How does a binder grip a site where greasy side chains lie among backbone groups and acidic residues? It has to cover the former while giving the latter suitable polar partners. That is the problem posed by a patch of loops and strands on the bacteriophage T5 Orf172 DNA-binding domain-containing protein from Limnohabitans sp. Jir72. All structures and binding outcomes here are computed predictions, not measurements.

Target sequence: MTMNKLDENLLETMRIPQSLLYNGYGLNTVQCRKAMKEGGFKYSYGVSQCIQCGHTIRTISWNCIHCSPSSIKYESRYREGGYVYIGSSEFLGLIKIGSCKNIKNRINSLRDQKYAGADDWKIIKSMHFTKNSGEIENKILQSLKEYSIEISYKKDGRLQRARELLNCPPAHAFDELNKHILATKRRSL

Starting binder, a 124-residue nanobody: QVQLQESGGGLVQAGGSLRLSCAASGRTSSIFSVGWFRQAPGKEREFVAAINIISGKTYDADSVKGRFAISRDNAKNTVYLQMNSLKPEDTAVYYCAARVVVSESHAESEYQYWGQGTQVTVSS

Predicted complex (target, then binder):
């Protein structure tokens, strides 16, 4: 099911990235929220219409984002400043693009939680942006979409899937990040 | 579903060499790693060597380190085990195995797909 124009306009106005959206068509609330949590999505679309406004976009807590826009503050650093980083695992032979407020905490978390079954994650490049760090992460992932790979691994006895991995030379990710570094410098000059 | 077919086994004199091949078919894009195991008569199946299909990183059992080399040809969906300086104690049925779930362990329980095996016999 495709997204209606009412929802498309709202997502554009609020600048919510597609990488955080889950298509909830045909699922009930319980099924959709479970799938969102398992997949790391922050919003769903294509679910039942909001009685007050008609939009079909919900947070994990099942708030309509049009009628309860403050709920978005808990879900994303999309417009906020932060680091955009490129992580690498020699064990997997793969890289990860991400954003965070604290590089040290993020890399420790990736290693301690054994993301994608690996505990040898390291940051091979990062840059702080005063704003829009989540948007920049999303744009880089979209530009490198053809290199996306999904890996199955076990965590706490349960099969998990890691979806933010790229099978490409790090130089491809460096080039994309550099485009955003250069764009920021031009605006500040 | 992944299917694996070994080839290249046979009879060889001590000190000689053989190259085993493991051809993969089916959903080969799901394969994370391919390994070789062997089972001698009356013994449990043991790990020999493995290769990560993506990174190319290899792992060898101590008993074969320096003598066996595992490699890959991703274009042919084939993994090779080059066995040099063969000894009578290398005599076994050699199995290739594939895993589609990431793990650091090389226990046979971590491998989901198995070939039928190929016999290697090393004469003294």
């Amino acid at each position: 099911m495709t997204m209606n124009k009412l929802d498309e306009n709202l997502l554009e106005t609020m600048r919510i990235p597609q990488s955080l959206l889950y298509n909830g068509y045909g699922l009930n609330t319980v099924q959709c929220r479970k799938a969102m949590k398992e997949g790391g999505f922050k919003y769903s679309y294509g679910v039942s219409q909001c009685i007050q406004c008609g939009h079909t976009i919900r947070t994990i807590s099942w708030n309509c984002i049009h009628c309860s826009p403050s709920s978005i503050k808990y879900e994303s650093r999309y417009r906020e400043g932060g680091y955009v980083y490129i992580g690498s695992s020699e064990f997997l032979g793969l890289i990860k693009i991400g954003s965070c407020k604290n590089i040290k905490n993020r890399i420790n978390s990736l290693r301690d939680q054994k993301y994608a079954g690996a505990d040898d994650w390291k940051i091979i490049k990062s840059m702080h942006f005063t704003k829009n760090s989540g948007e920049i992460e999303n744009k880089i992932l979209q530009s490198l979409k053809e290199y996306s790979i999904e890996i199955s691994y076990k965590k706490d006895g349960r099969l998990q899937r890691a979806r933010e991995l790229l099978n490409c030379p790090p130089a491809h990710a460096f080039d994309e990040l550099n485009k955003h570094i250069l764009a920021t410098k031009r605006r500040s000059l | 579903q992944v299917q694996l077919q070994e080839s290249g086994g046979g009879l060889v004199q001590a000190g000689g060499s053989l190259r085993l091949s493991c051809a993969a078919s089916g959903r080969t894009s799901s394969i994370f790693s391919v390994g070789w195991f062997r089972q001698a008569p009356g013994k449990e199946r043991e790990f020999v060597a493995a290769i990560n299909i993506i990174s190319g990183k290899t792992y060898d059992a101590d008993s074969v380190k320096g003598r066996f080399a595992i490699s890959r040809d991703n274009a042919k969906n084939t993994v090779y085990l080059q066995m040099n300086s063969l000894k009578p104690e290398d005599t076994a049925v050699y199995y290739c195995a594939a895993r589609v779930v990431v793990s650091e362990s090389h226990a046979e329980s971590e491998y989901q797909y198995w070939g039928q095996g190929t016999q290697v016999t090393v004469s003294s």

Numbering runs sequentially along each chain and follows no antibody scheme. Initially, the binder's CDR1 and CDR2 meet target F91 through L94, while CDR3 spans F91 and the strand around target S152. Each step modifies the best design so far, called the baseline.

## Step 1: V101M

V101, in CDR3, rests against target S152, Y153 and L159. Should the binder carry V101M, its predicted affinity falls sharply. No reliable pose emerges; perhaps flexible methionine fits these strands less well than compact, branched valine. The baseline stays.

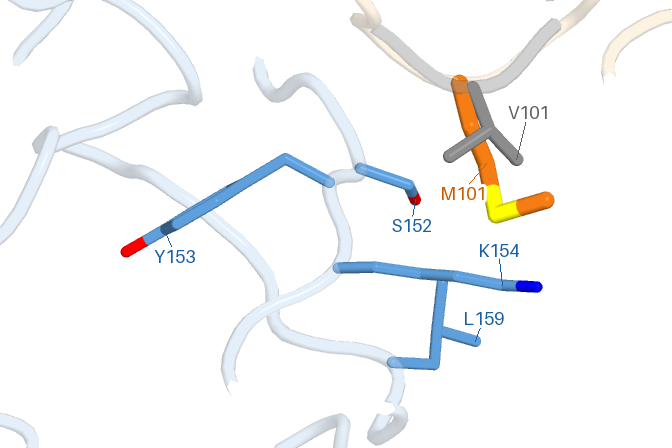
V101M beside target S152, Y153 and L159, with the old side chain gray, the new one orange and target residues blue. Dashes in these pictures mark polar contacts in a single prediction; the description keeps to bonds found in a majority of the models.

## Step 2: V100Q and V102I

In CDR3, V100 grazes target S152. V102 nestles among target F91, L92, G117 and I151 and forms a backbone-to-backbone hydrogen bond with S152. With V100Q and V102I, modelled association seems to deteriorate greatly. The variant cannot be placed with confidence. Isoleucine may crowd an enclosed position, but either change could be responsible.

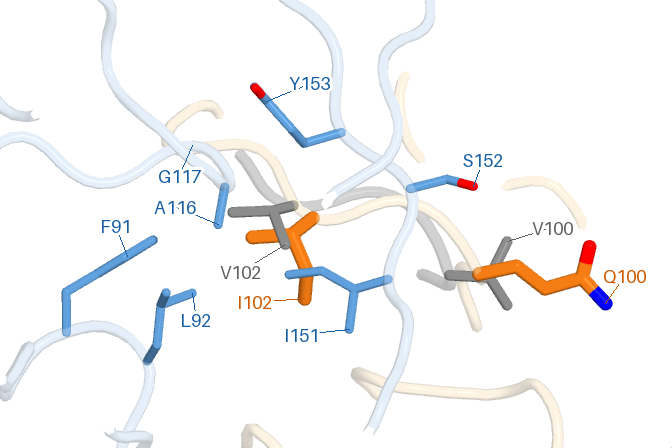
V102I and V100Q near target F91, L92, I151 and S152.

## Step 3: N52T and I54L

In CDR2, N52 hydrogen-bonds to the backbone of target F91, and I54 lies against target G93 and L94. N52T with I54L versus the baseline, in predicted binding: advantage to the baseline. T52 only brushes F91, and L54 keeps L94 alone. Either loss could matter.

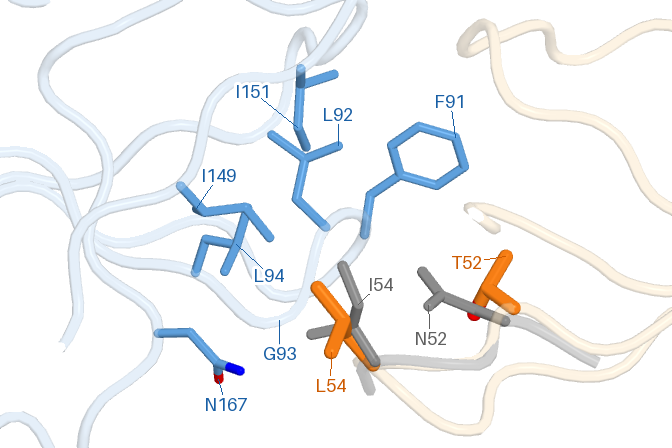
I54L and N52T beside target F91, G93 and L94.

## Step 4: I54V and V101Y

These changes shorten I54, which covers target G93 and L94, and enlarge V101, which meets target S152, Y153 and L159. So, the variant versus the baseline: the variant is predicted to bind far more weakly. Its pose is uncertain. Tyrosine may be too bulky at 101, though its effect is not isolated.

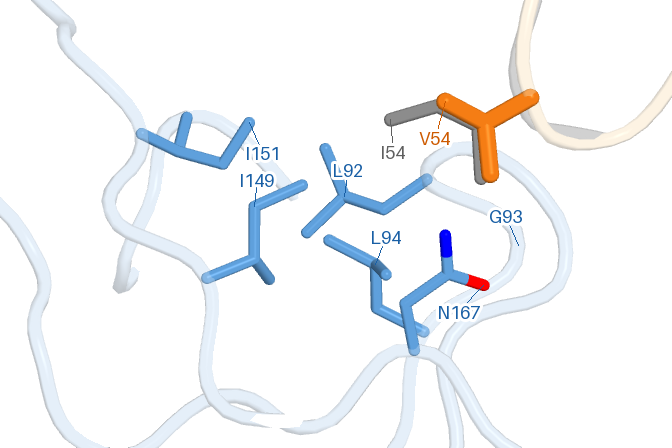
I54V, laid onto the earlier design's pose, near target G93 and L94.

## Step 5: F32M and S103T

F32, in CDR1, leans on target F91 and L92; S103, in CDR3, skims F91. On trying F32M with S103T, binding drops, per the model. No dependable pose shows why, although losing an aromatic ring beside F91 is a plausible cause.

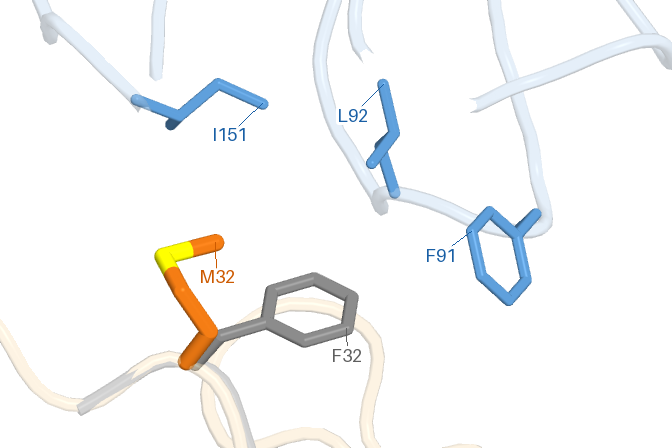
F32M with target F91, L92 and I151.

## Step 6: Y59F and E104R

Y59, in CDR2, hardly reaches target F91. E104, in CDR3, contacts F91 but sits near target D119, another negative charge. In the presence of Y59F and E104R, predicted binding appears enhanced, and both join the baseline.

R104 keeps the F91 contact and lies against D119, forming a salt bridge. F59 settles onto F91, while binder I54 loses target G93. Turning repulsion into attraction probably helps, and so may the added ring contact.

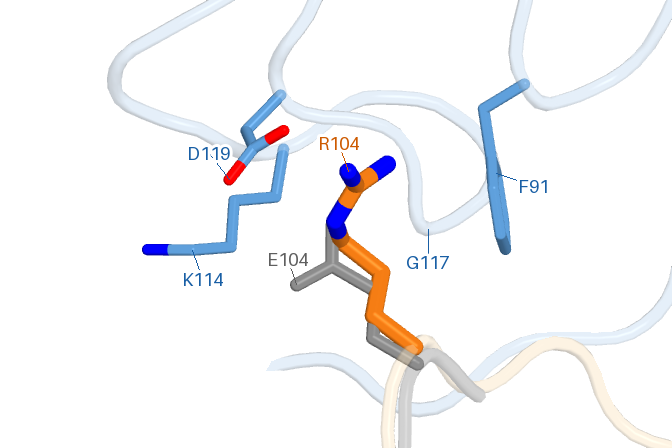
E104R with target F91, G117 and D119.

## Step 7: N52F and F59L

N52 bonds to the backbone of target F91, and F59 rests on the same residue. Should the binder carry N52F and F59L, its affinity is expected to fall steeply. F52 touches F91 without the hydrogen bond, and L59 has no lasting contact. Binder F32 loses F91, I54 moves from target L94 to I149 and N167, and S55 switches its hydrogen bond from target F91 to L92. CDR2 appears to slip out of position.

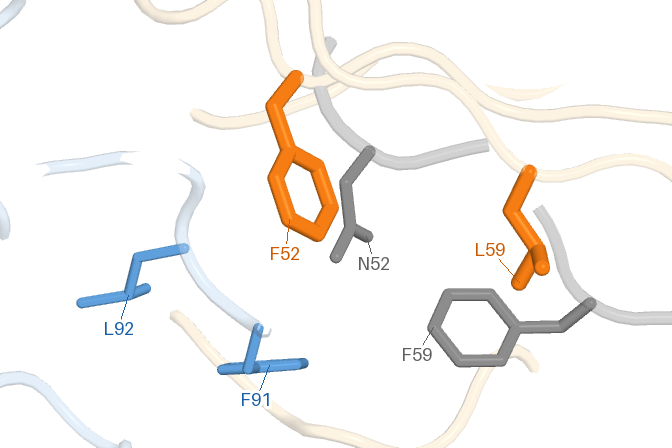
N52F and F59L beside target F91 and L92.

## Step 8: S55N and R104D

S55, in CDR2, hydrogen-bonds to the backbone of target F91, while R104 pairs with target D119. With S55N and R104D, computed association seems to deteriorate. N55 bonds to the backbone of target E90 and touches G93. D104 retains F91 but has no salt bridge, and binder F59 loses F91. The charge reversal is a likely contributor.

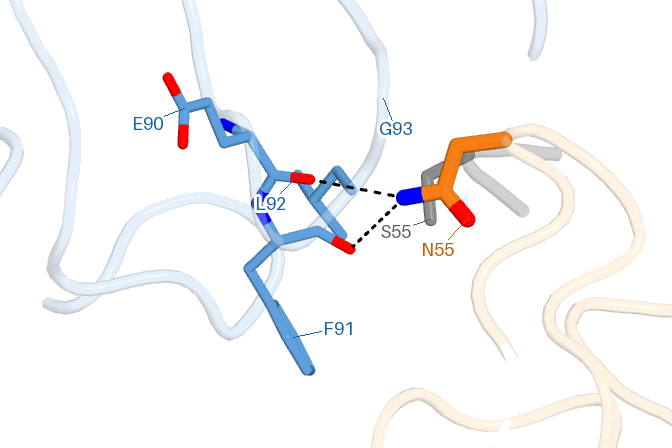
S55N near target E90, F91 and G93.

## Step 9: S55T and V101A

S55 supplies its hydrogen bond to target F91, and V101 now sits against target Y153 and L159. S55T with V101A versus the baseline, in modelled binding: a large advantage to the baseline. No trustworthy pose results. Alanine may leave a gap, or threonine's extra methyl group may disturb CDR2.

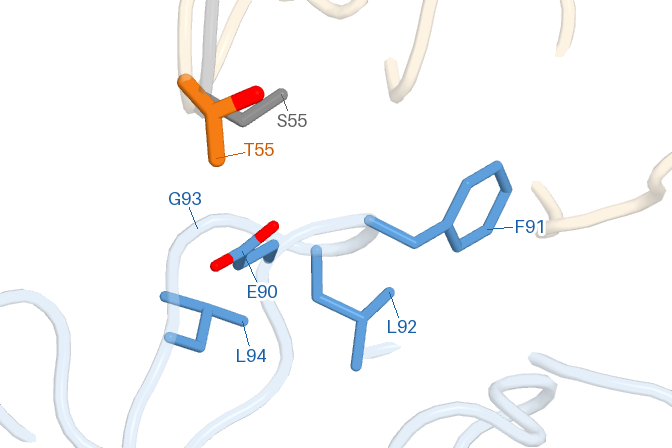
S55T, laid onto the earlier design's pose, beside target E90 through L94.

## Step 10: F32I

This change removes the ring that contacts target F91 and L92. So, F32I versus the baseline: the variant is expected to bind more weakly. I32 meets target I151 instead, and binder R104 loses its packing against target D119. Hydrophobicity alone seems insufficient at 32.

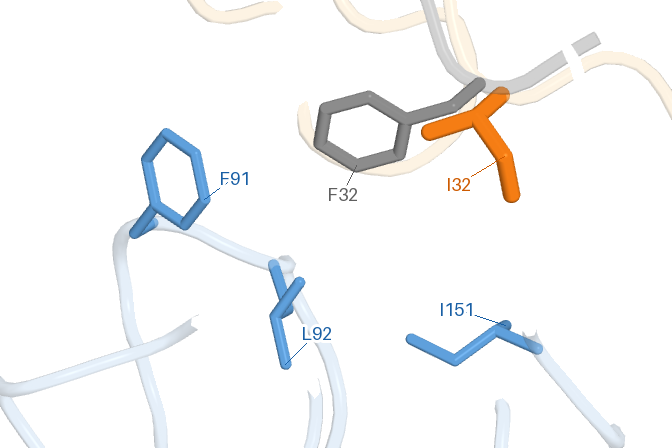
F32I among target F91, L92 and I151.

## Step 11: N52T

N52, hydrogen-bonded to the backbone of target F91, now changes alone. On trying N52T, binding drops, per the model. T52 scarcely reaches F91, as in step 3. Threonine is also polar, but probably too short to make this bond.

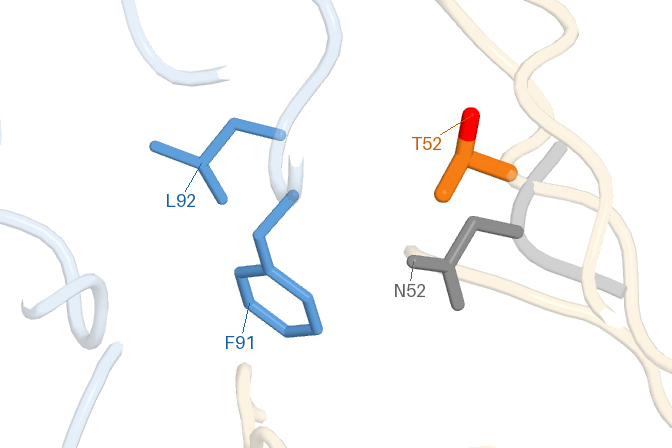
N52T next to target F91 and L92.

## Step 12: K57L and V101I

K57, in CDR2, lies along target F91; V101 contacts target Y153 and L159. In the presence of K57L and V101I, modelled binding appears enhanced, and the baseline takes both.

L57 still meets F91, and I101 adds target S152 to the existing contacts. Leucine may suit the aromatic neighbor better than charged lysine does. Isoleucine, unlike methionine, tyrosine or alanine, preserves valine's branching next to the backbone. Neither change can be credited separately.

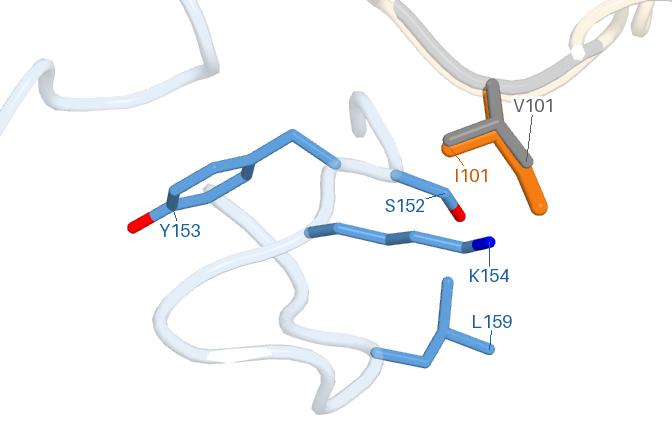
V101I against target S152, Y153 and L159.

## Step 13: R99Q

R99, in CDR3, makes no persistent contact with the target. Should the binder carry R99Q, its predicted affinity rises, so this becomes the baseline. Q99 has no lasting contact either, and binder V102 loses target L92. The contacts do not explain the gain.

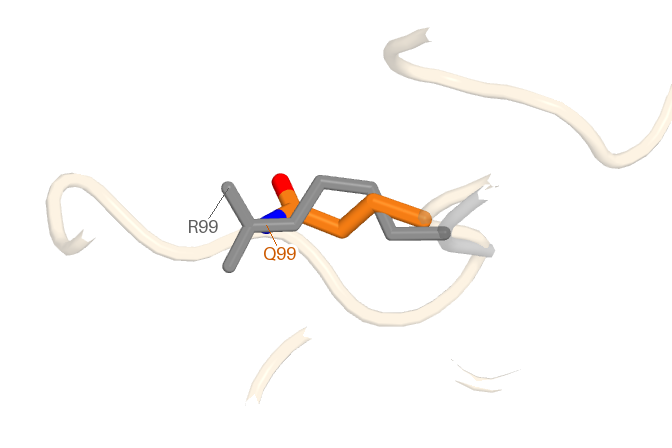
R99Q, with no target residue close enough to be drawn.

## Step 14: I54L and S55T

In this baseline, I54 covers target G93 and L94, and S55 bonds to the backbone of target F91. With I54L and S55T, predicted association seems to deteriorate severely. L54 shifts to target I149, while T55 touches G93 and gives up the hydrogen bond. Even conservative changes may spoil a close fit to the target's backbone.

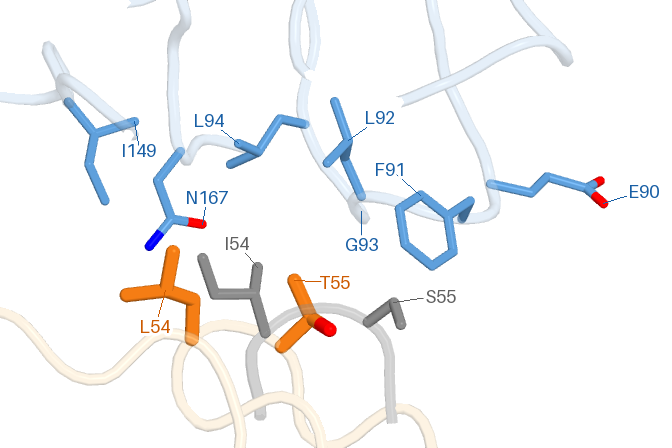
I54L and S55T near target F91, G93, L94 and I149.

## Step 15: F32L and V100E

F32 sits on target F91 and L92, while V100 just brushes target S152. F32L with V100E versus the baseline, in computed binding: advantage to the baseline. L32 moves to target I151, E100 stays marginal, and binder V102 regains L92. The resemblance to step 10 points to the missing ring, though the new charge may contribute.

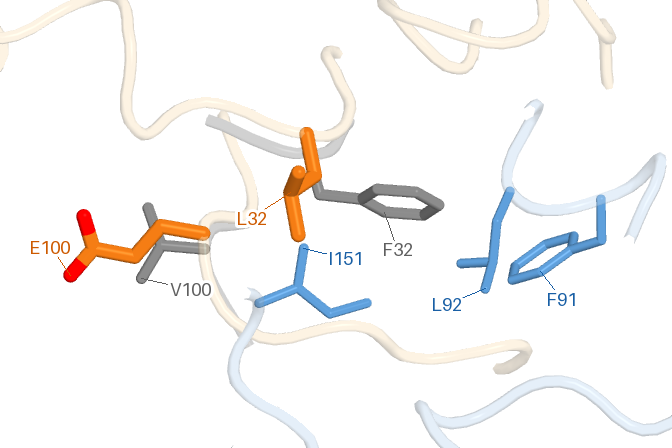
F32L and V100E with target F91, L92 and I151.

## Step 16: L57F and R104K

L57 and R104 both contact target F91, and R104 also lies against target D119 in a salt bridge. So, L57F with R104K versus the baseline: the variant binds more weakly in the prediction. F57 turns to target E90, and binder S55 loses its bond to F91. K104 keeps the bridge and F91 but no longer packs against D119. Extra bulk at 57 or the loss of arginine's broad tip could be responsible.

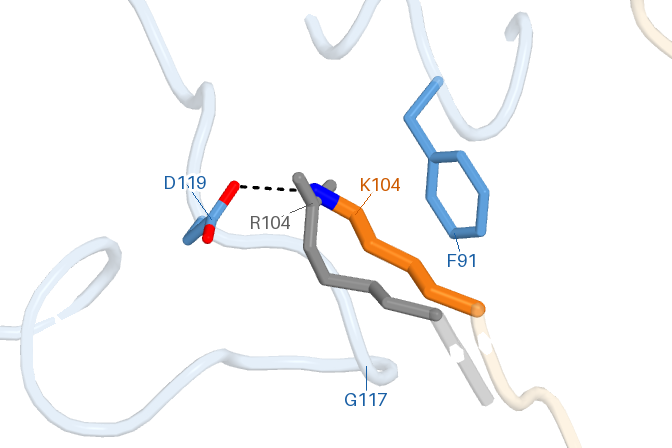
R104K beside target F91, G117 and D119.

## Step 17: F32L and S103T

F32 rests against target F91 and L92, with S103 at the fringe of F91. On trying F32L with S103T, binding drops, per the model. L32 again meets target I151, T103 remains peripheral, and binder V102 trades F91 for L92. Poorer coverage of F91 is a likely reason.

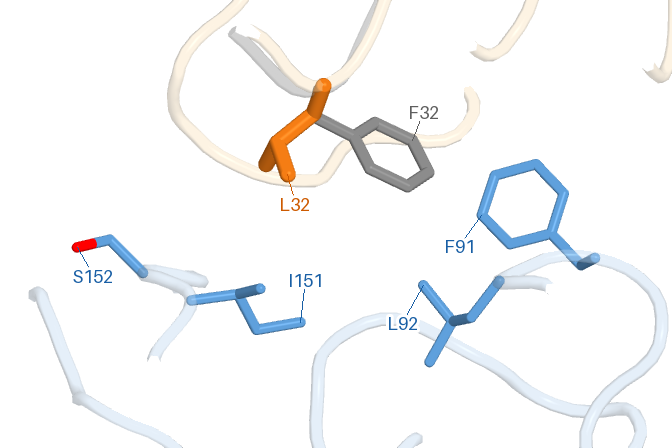
F32L near target F91, L92, I151 and S152.

## The resulting design

The best design is the baseline from step 13, carrying K57L, Y59F, R99Q, V101I and E104R. It is predicted to bind far better than the starting nanobody, and its interface is modelled with confidence.

Final sequence: QVQLQESGGGLVQAGGSLRLSCAASGRTSSIFSVGWFRQAPGKEREFVAAINIISGLTFDADSVKGRFAISRDNAKNTVYLQMNSLKPEDTAVYYCAAQVIVSRSHAESEYQYWGQGTQVTVSS

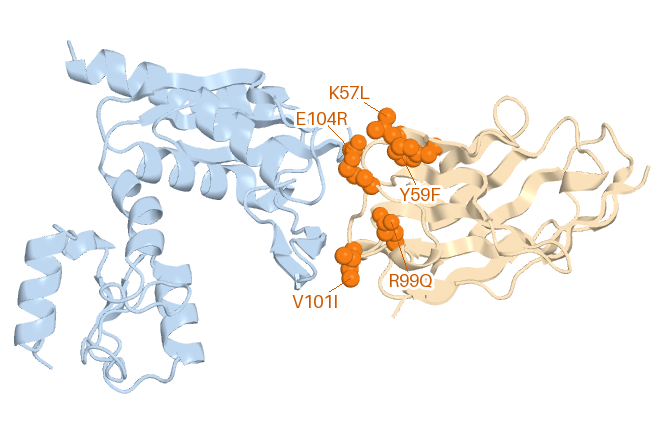
The whole final complex, with the target pale blue, the binder pale orange and side chains that differ from the start as orange spheres.

## What this target wants

The predictions favor surrounding target F91 with nonpolar surface: phenylalanine at binder positions 32 and 59, leucine at 57 and valine at 102. They also favor N52 and S55, polar side chains that reach the backbone of F91, with I54 covering target G93 and L94.

Along the target's strands, they favor a β-branched side chain at binder position 101, next to the backbone hydrogen bond between V102 and target S152. Arginine at 104 complements target D119. Glutamine is preferred to arginine at 99, for no reason visible in the contacts.

The changes to avoid, by these predictions, are removing the ring at 32, giving up the CDR2 hydrogen bonds, reshaping I54, placing a long, aromatic or tiny side chain at 101, and putting an acid at 104. Only V101M, F32I, N52T and R99Q are tested alone, so the other preferences are less certain.